# Nanobody design against a Pantoea fimbrial protein

The target was a fimbrial protein from Pantoea, possibly a single domain of it.

Target sequence: MFSKATTLSSLLCGLLLGCLFARDAVAGDPSDRARVTVEGRILDTPCTIDPGSQEQTIRMGATPVGIIARDGAGQPVPFTVRLRDCVLQRFDRRLPDWQGLSITFDGVSDGEDFATKGAAGGVALRISDADGHRAVPGKRLPGMQLVQGDQALAFTLQLVSNHQPLVKGDYHAVIHFGISYF

The binder was a 126-residue nanobody (VHH), numbered sequentially rather than by an antibody scheme.

Starting sequence: EVQLVESGGGLVQPGGSLRLSCAASGRTLSDYNVAWFRQAPGQEREFVAGIFSRGNATLYADSVRGRFTNSRDNSKNTLYLQMNSLRAEDTAVYYCAASEGPPSQLPLSPGYWDYWGQGTLVTVSS

The two are predicted to dock like this:
Amino acid sequence: MFSKATTLSSLLCGLLLGCLFARDAVAGDPSDRARVTVEGRILDTPCTIDPGSQEQTIRMGATPVGIIARDGAGQPVPFTVRLRDCVLQRFDRRLPDWQGLSITFDGVSDGEDFATKGAAGGVALRISDADGHRAVPGKRLPGMQLVQGDQALAFTLQLVSNHQPLVKGDYHAVIHFGISYF
Amino acid sequence: EVQLVESGGGLVQPGGSLRLSCAASGRTLSDYNVAWFRQAPGQEREFVAGIFSRGNATLYADSVRGRFTNSRDNSKNTLYLQMNSLRAEDTAVYYCAASEGPPSQLPLSPGYWDYWGQGTLVTVSS
């Protein structure tokens, strides 16, 4: 029989340690525990693009083929790009305040317009700013003044003839944009 | 110089509707970016809805999109805000504003707006 004080203390310590290590990762975890991974980047840019503007789906609706044949284009569909929390003062205080921005729309080109995919043929997509400047794929639109705080920029999207034979059907396109600040 | 006068405010129950009007004089509204702002007690003015001067594109604050409709009647030189499905948090003084800024750009900050009406009170309460 073990010495009660010495042997019992040794066994209790060993047994307690063994019980405490019985897959404590399982015993301590709730059933719905989640891991959060944090990553990020700090950039010297004046604005954040609103999440709703980072990914938009623009529904063009149905355009009768006769409208394209007659007018060369469908009805313009407006959309906006929202900028949030713009701060004109630079991180480097030796630099002048941010003055402006320019936006570039990019995607698969069809001449100076954007190509479509799908069954429809003889059409392309045209983006224009509110002043009527056409967004040529990969080329900057004219610069705009940058303002403090939140702002919205207006554009239109228009189905246009590309002067190939018109073919009825569905179409879609993916168009990206980027903003340069100066 | 354009002058703006709001009307149509009042007391309404939750889920109810109101239509606000902003009558302009001196200049035509079609030459301006136009907007509705609101100010609840103890809060700063916040953007509600806007119309770009060219192309008649409209913009809504997320809190009102789908419930409010902003429109402009150039023949009456009047801006309208149709407010449906009103909630208690819509209680505020509503202001009409106009800006001489670029037609392609609509600032949401009140400090970039040149002309303001006096406001009309909307109260949404049981």
């Amino acid at each position: 029989m073990f010495s009660k004080a010495t042997t019992l203390s040794s066994l209790l310590c060993g047994l307690l340690l063994g019980c405490l290590f019985a897959r404590d990762a399982v015993a301590g975890d709730p059933s719905d525990r989640a891991r959060v991974t944090v990553e990020g980047r700090i950039l010297d840019t004046p604005c954040t693009i609103d999440p709703g503007s980072q990914e938009q789906t623009i529904r063009m609706g149905a355009t009768p083929v006769g409208i394209i044949a007659r007018d060369g284009a469908g009805q313009p569909v407006p959309f906006t790009v929202r900028l949030r929390d713009c701060v004109l003062q630079r991180f480097d205080r030796r630099l002048p305040d941010w003055q402006g921005l320019s936006i570039t729309f990019d995607g698969v080109s069809d001449g100076e317009d954007f190509a479509t995919k799908g069954a429809a043929g003889g059409v392309a997509l045209r983006i224009s700013d509110a002043d009527g400047h056409r967004a040529v794929p990969g080329k900057r639109l004219p610069g705009m003044q940058l303002v403090q705080g939140d702002q919205a920029l207006a554009f239109t999207l228009q189905l246009v003839s590309n002067h190939q034979p018109l073919v009825k059907g569905d179409y879609h396109a993916v168009i990206h944009f980027g903003i340069s600040y100066f | 110089e354009v002058q703006l006068v709001e009307s149509g405010g009042g007391l309404v129950q939750p889920g109810g509707s109101l239509r606000l009007s902003c009558a302009a004089s001196g200049r035509t509204l079609s030459d301006y970016n136009v907007a509705w702002f609101r100010q609840a007690p103890g809060q700063e003015r916040e953007f509600v809805a806007g119309i770009f001067s060219r192309g008649n594109a409209t913009l809504y604050a997320d809190s009102v999109r789908g419930r409010f409709t902003n429109s402009r009647d150039n023949s009456k030189n009047t801006l309208y805000l149709q407010m449906n499905s009103l909630r208690a948090e819509d209680t505020a003084v509503y202001y009409c504003a106009a800006s001489e800024g670029p037609p392609s750009q609509l600032p949401l900050s009140p400090g970039y707006w040149d002309y303001w009406g006096q406001g009309t009170l909307v109260t949404v309460s049981s």

The site comprised target strand residues Pro78, Thr80, Arg82 and Gln151–Thr156, with loop residues Arg84, Ala130, Asp131 and Met144–Asp150. The nanobody met it mainly through CDR2 and CDR3. All structures and binding effects are computational estimates, and only experiments could confirm them. Each mutant was made from and compared with the reference, the best design up to that point. Substitutions always refer to the binder.

## 1. Y112N

In CDR3, Tyr112 packed against target Val147 and Gln148 and hydrogen-bonded to the Gln148 backbone. Asparagine was predicted to be deleterious and was not kept. The mutant could not be placed reliably on the target, perhaps because a short amide lacks the ring's reach and packing surface.

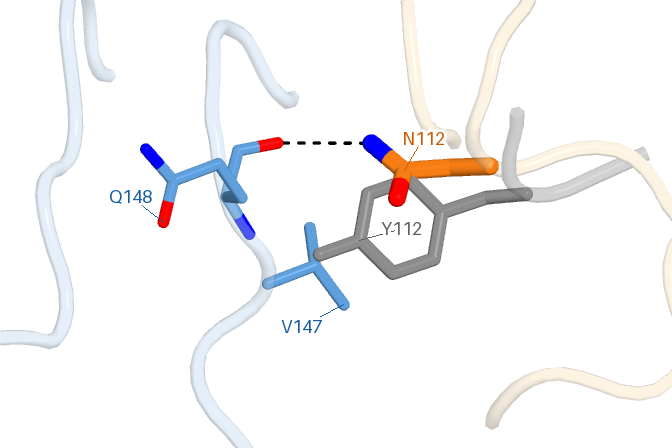
Y112N near target Val147 and Gln148, with the old side chain in gray, the new one in orange and target residues in blue. Throughout, dashed lines are the polar contacts of just the one model drawn; the text goes by what most predictions agree on, which may be fewer bonds.

## 2. L59P

Leu59 of CDR2 rested on target Ala152. With proline, predicted binding improved, and this mutant became the reference. Pro59 kept the same contact, while binder Leu108 gained packing against target Arg82. Proline's constrained backbone may have adjusted the fit, though the local contacts offered no clear explanation.

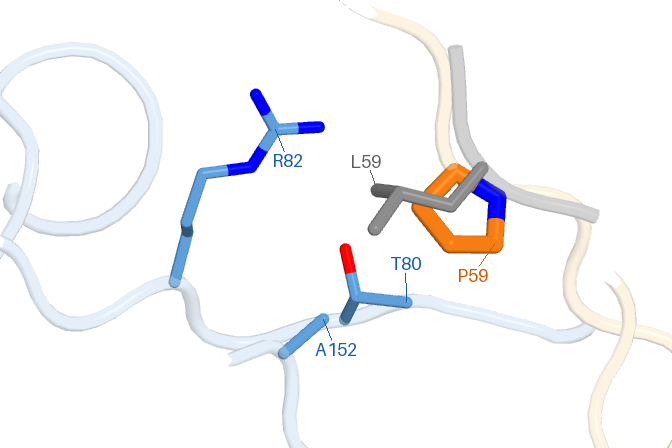
L59P with target Thr80, Arg82 and Ala152.

## 3. G55V

Gly55 in CDR2 had no consistent contact with the target. The valine mutant ranked far better and became the reference. Val55 packed against target Pro78, Ala130, Ala154 and Thr156, and binder Pro103 gained contact with target Asp131. The branched side chain probably covered a largely nonpolar patch that glycine had left open.

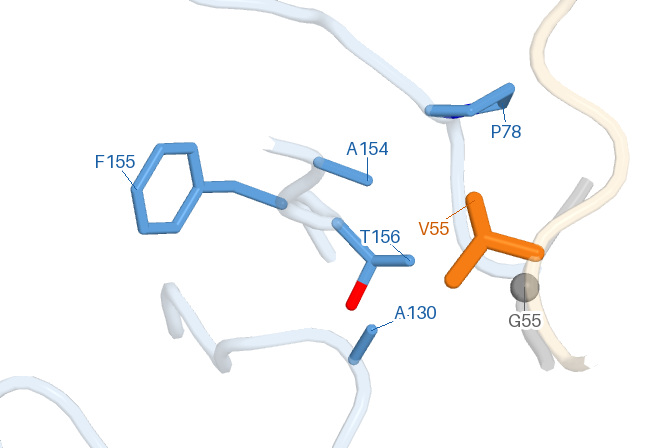
G55V among target Pro78, Ala130, Ala154 and Thr156.

## 4. V34A/R54K/P59L/S104Y

Val34 in CDR1 made no lasting target contact. In CDR2, Arg54 formed a salt bridge with target Asp131, and Pro59 touched Ala152. In CDR3, Ser104 packed on target Ala130 and shared a backbone hydrogen bond with Ala154. The combination was predicted to be beneficial, and all four substitutions entered the reference.

Tyr104 kept the backbone bond, packed on target Met144 and hydrogen-bonded to the Gln145 backbone. Lys54 lost the salt bridge and only grazed Ala130, while Ala34 and Leu59 behaved like their predecessors. Binder Pro102 and Gln105 gained packing on target Gln145 and Val147, respectively, but the Tyr60 bond to target Arg82 and the Pro103 contact with Asp131 disappeared. A closer fit to the Met144–Val147 loop may have outweighed these losses, but no single substitution could be credited.

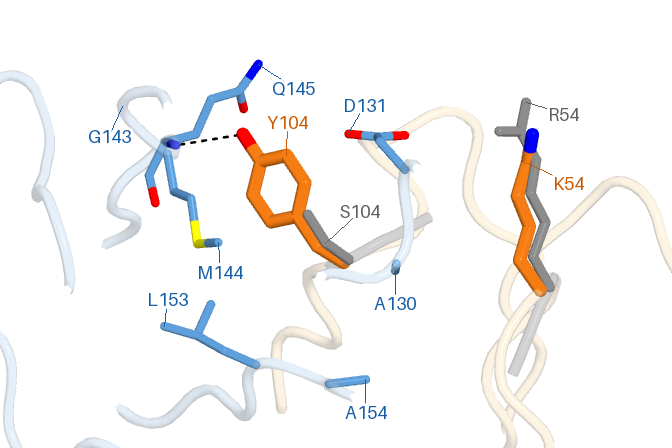
S104Y and R54K with target Ala130, Asp131, Met144, Gln145 and Ala154.

## 5. V55G

This substitution reverted Val55, which sat against target Pro78, Ala130, Ala154 and Thr156. Predicted binding was sharply reduced, so valine stayed. Gly55 merely brushed Pro78, supporting the idea that filling this patch mattered in the new background too.

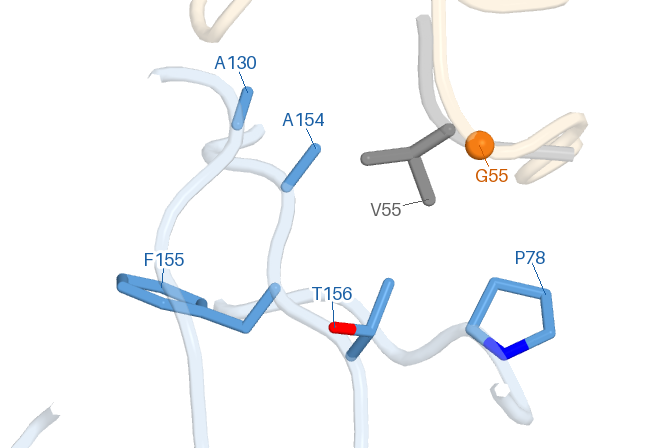
V55G beside target Pro78, Ala130, Ala154 and Thr156.

## 6. A57L/Y104F/L106F/L108M

Ala57 in CDR2 touched target Pro78, and Tyr104 engaged Met144, Gln145 and Ala154. In CDR3, Leu106 and Leu108 made backbone hydrogen bonds with target Ala152 and Asp150, respectively, and Leu108 also packed on Asp150 and Gln151. The mutant ranked far worse and was dropped. No dependable binding pose emerged. Changing three residues along the strand-pairing part of CDR3 may have disturbed it, but the individual effects could not be separated.

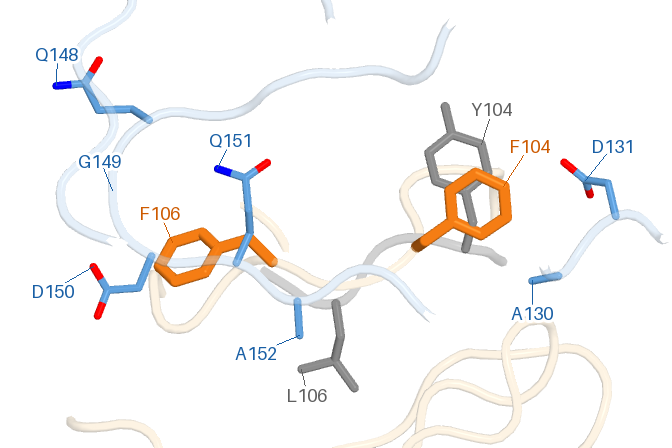
Y104F and L106F overlaid on the reference pose, near target Ala130, Asp131 and Gln148–Ala152.

## 7. F52L

Phe52 in CDR2 lay across target Thr80, Ala152, Leu153 and Ala154. Leucine was predicted to destabilize the complex greatly and was not adopted. The binding mode became uncertain. Although also hydrophobic, leucine probably could not cover this strand surface as a broad, flat ring did.

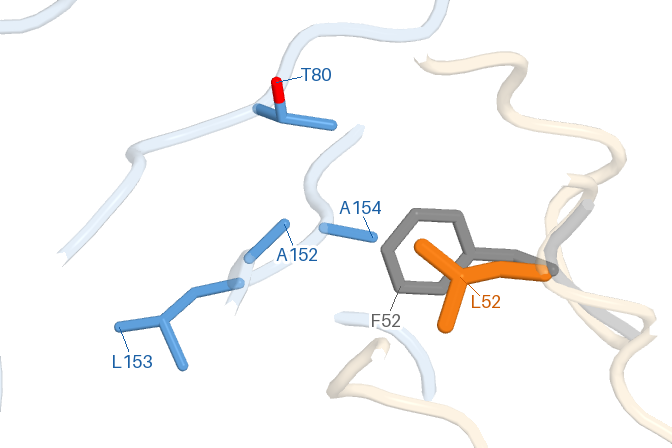
F52L with target Thr80, Ala152, Leu153 and Ala154.

## 8. A57I

Ala57 touched only target Pro78. The isoleucine mutant ranked worse, leaving the reference as it was. Ile57 reached target Pro78, Phe79 and Thr80, but binder Val55 lost its packing on Ala154 and Thr156. The extra bulk apparently gained contacts at the cost of unseating a valuable neighbor.

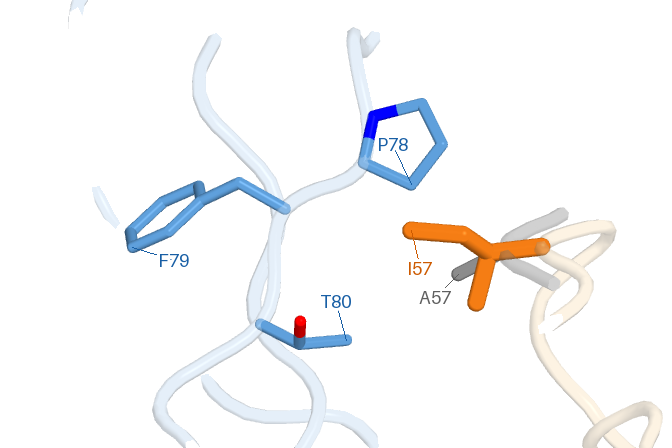
A57I alongside target Pro78, Phe79 and Thr80.

## 9. L106Y

Leu106 engaged the target through a backbone hydrogen bond with Ala152. Tyrosine was predicted to be strongly deleterious and was discarded. The model gave no trustworthy pose. Tyrosine can make the same backbone bond, so the trouble may have been fitting its ring into the bound loop.

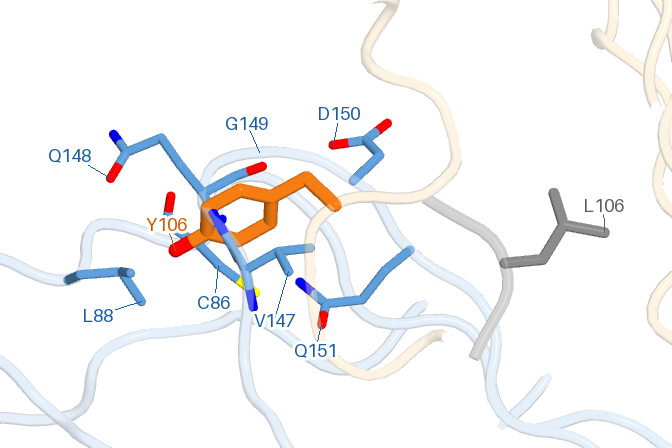
L106Y superimposed on the reference pose, with target Cys86, Leu88 and Val147–Gln151.

## 10. L108Y

Leu108 packed on target Asp150 and Gln151 and paired with the Asp150 backbone. Tyrosine was predicted to be about neutral, and leucine was retained. Tyr108 preserved those contacts and added packing and a hydrogen bond with target Arg82. Binder Asp62 also gained a salt bridge to Arg82, and Leu59 reached target Thr80. The additions brought no clear benefit, possibly because exposed polar groups interact about as well with water.

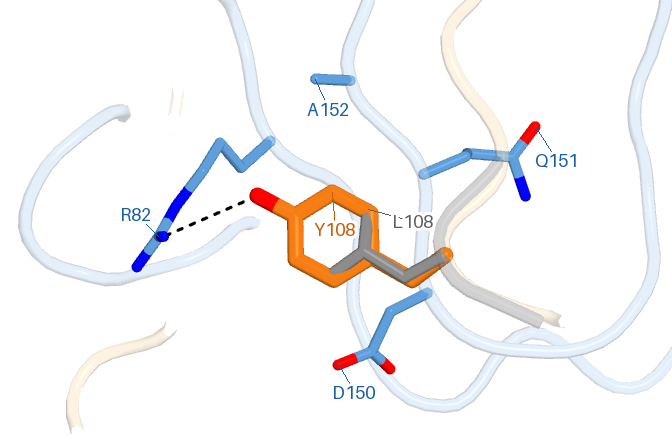
L108Y with target Arg82, Asp150, Gln151 and Ala152.

## 11. L106G

This substitution removed the side chain of Leu106, the backbone partner of target Ala152. The mutant ranked far worse and was set aside. Its position on the target was unresolved. Since both tyrosine and glycine fared badly, leucine's size and shape may have held CDR3 in its binding conformation, a role that the target contacts alone did not reveal.

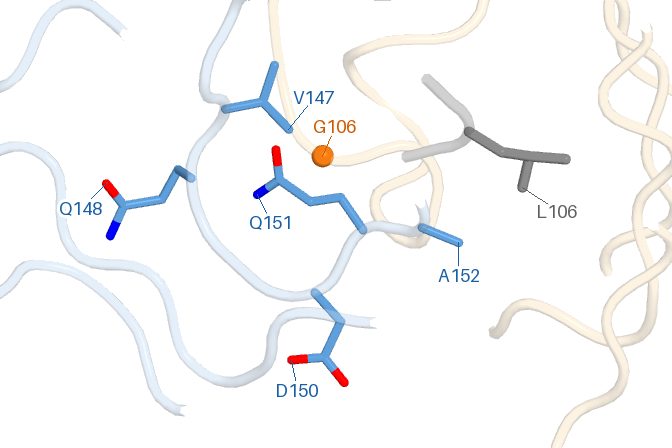
L106G overlaid on the reference pose, near target Val147, Gln148 and Asp150–Ala152.

## 12. Y104W

Tyr104 packed on target Met144 and hydrogen-bonded to the backbones of Gln145 and Ala154. Tryptophan reduced predicted binding and was not carried forward. Trp104 kept the Met144 and Ala154 contacts, added packing on target Ala130 and Leu153, and hydrogen-bonded to Asp131. However, both its bond to Gln145 and the packing of binder Pro102 on that residue were lost, suggesting that the hold on Gln145 was worth more.

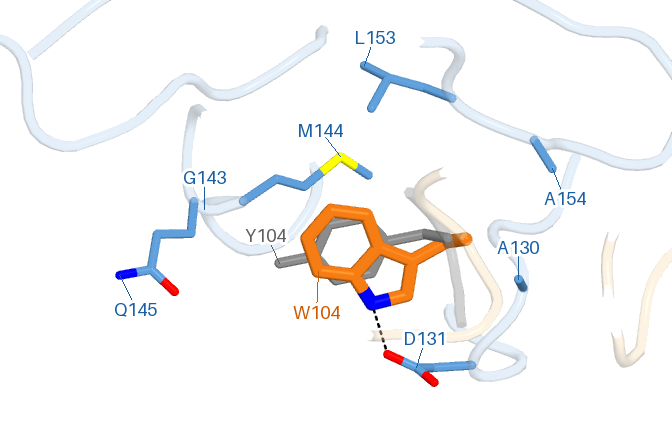
Y104W among target Ala130, Asp131, Met144, Gln145, Leu153 and Ala154.

## 13. L59F

Leu59 contacted target Ala152. With phenylalanine, predicted binding was essentially unchanged, so the reference stood. Phe59 spread onto target Thr80 and Arg82 as well, while binder Val55 lost contact with Pro78. These changes may have offset each other.

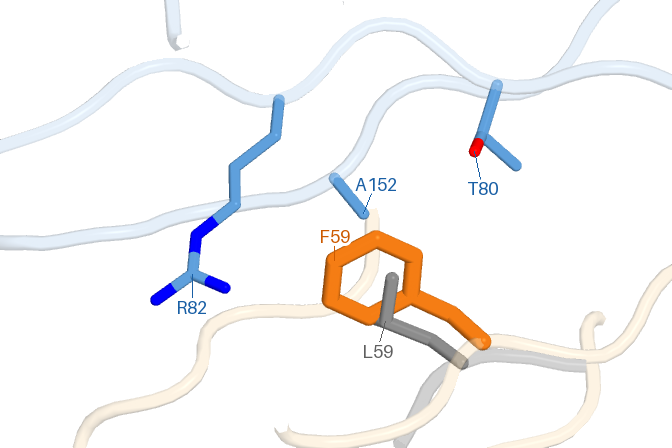
L59F beside target Thr80, Arg82 and Ala152.

## 14. N56S/P103V/Y104F/L106R

Asn56 in CDR2 lightly touched target Pro78, and Pro103 in CDR3 skimmed Ala130 and Asp131. Tyr104 engaged target Met144, Gln145 and Ala154, and Leu106 paired with Ala152. The set was predicted to be highly destabilizing and was rejected. No convincing complex was obtained. Losing Leu106 was a plausible contributor, given the single substitutions there, but the other changes could have mattered too.

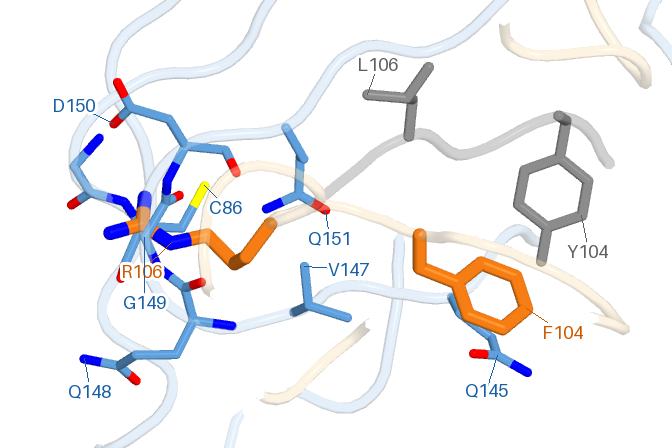
Y104F and L106R superimposed on the reference pose, with target Asp85, Cys86, Gln145 and Val147–Gln151.

## 15. Y104F

This substitution removed only the hydroxyl of Tyr104, the residue contacting target Met144, Gln145 and Ala154. The mutant ranked worse, and tyrosine stayed. Phe104 kept the Ala154 backbone bond but packed on Ala130, losing Met144 and Gln145. Binder Pro102 and Gln105 also lost their packing on target Gln145 and Val147. The hydroxyl therefore seemed to anchor CDR3 to this target loop, consistent with the tryptophan result.

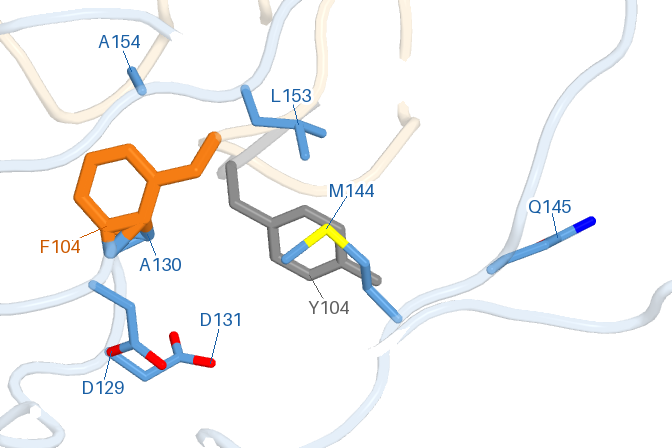
Y104F with target Ala130, Asp131, Met144, Gln145 and Ala154.

## Final design and target preferences

The best design was mutant 4, which carried V34A/R54K/G55V/S104Y relative to the start, with position 59 back at leucine. It ranked far better than the starting nanobody, and its interface was predicted with confidence.

Final sequence: EVQLVESGGGLVQPGGSLRLSCAASGRTLSDYNAAWFRQAPGQEREFVAGIFSKVNATLYADSVRGRFTNSRDNSKNTLYLQMNSLRAEDTAVYYCAASEGPPYQLPLSPGYWDYWGQGTLVTVSS

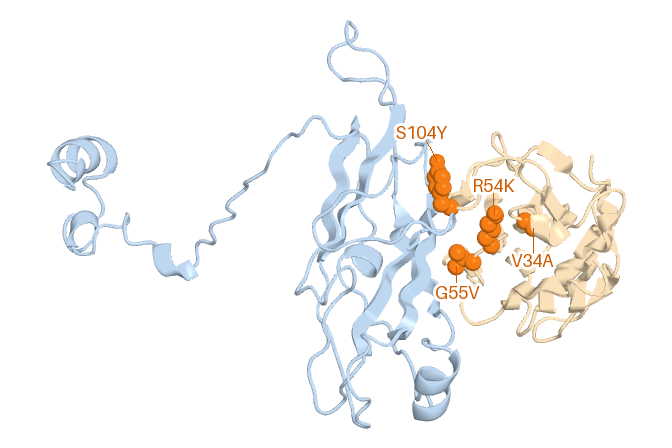
The final complex, with the target in pale blue, the binder in pale orange and side chains that differ from the start as orange spheres.

In CDR2, the predictions favored nonpolar coverage of the target's strands: aromatic Phe52 over Thr80 and Ala152–Ala154, compact Val55 between Pro78, Ala130, Ala154 and Thr156, and a small residue at position 57.

In CDR3, they favored backbone pairing of positions 104, 106 and 108 with target Ala154, Ala152 and Asp150. Tyrosine suited positions 104 and 112, where it combined packing with hydrogen bonds to the target's Met144–Gln148 loop, and leucine was preferred at 106. Positions 59 and 108 tolerated aromatic rings without clear gain.

The predictions argued against shrinking binder residues 52, 55 or 112, enlarging Ala57, replacing Leu106, or removing the Tyr104 hydroxyl. Extra contacts tended not to help when they displaced existing ones.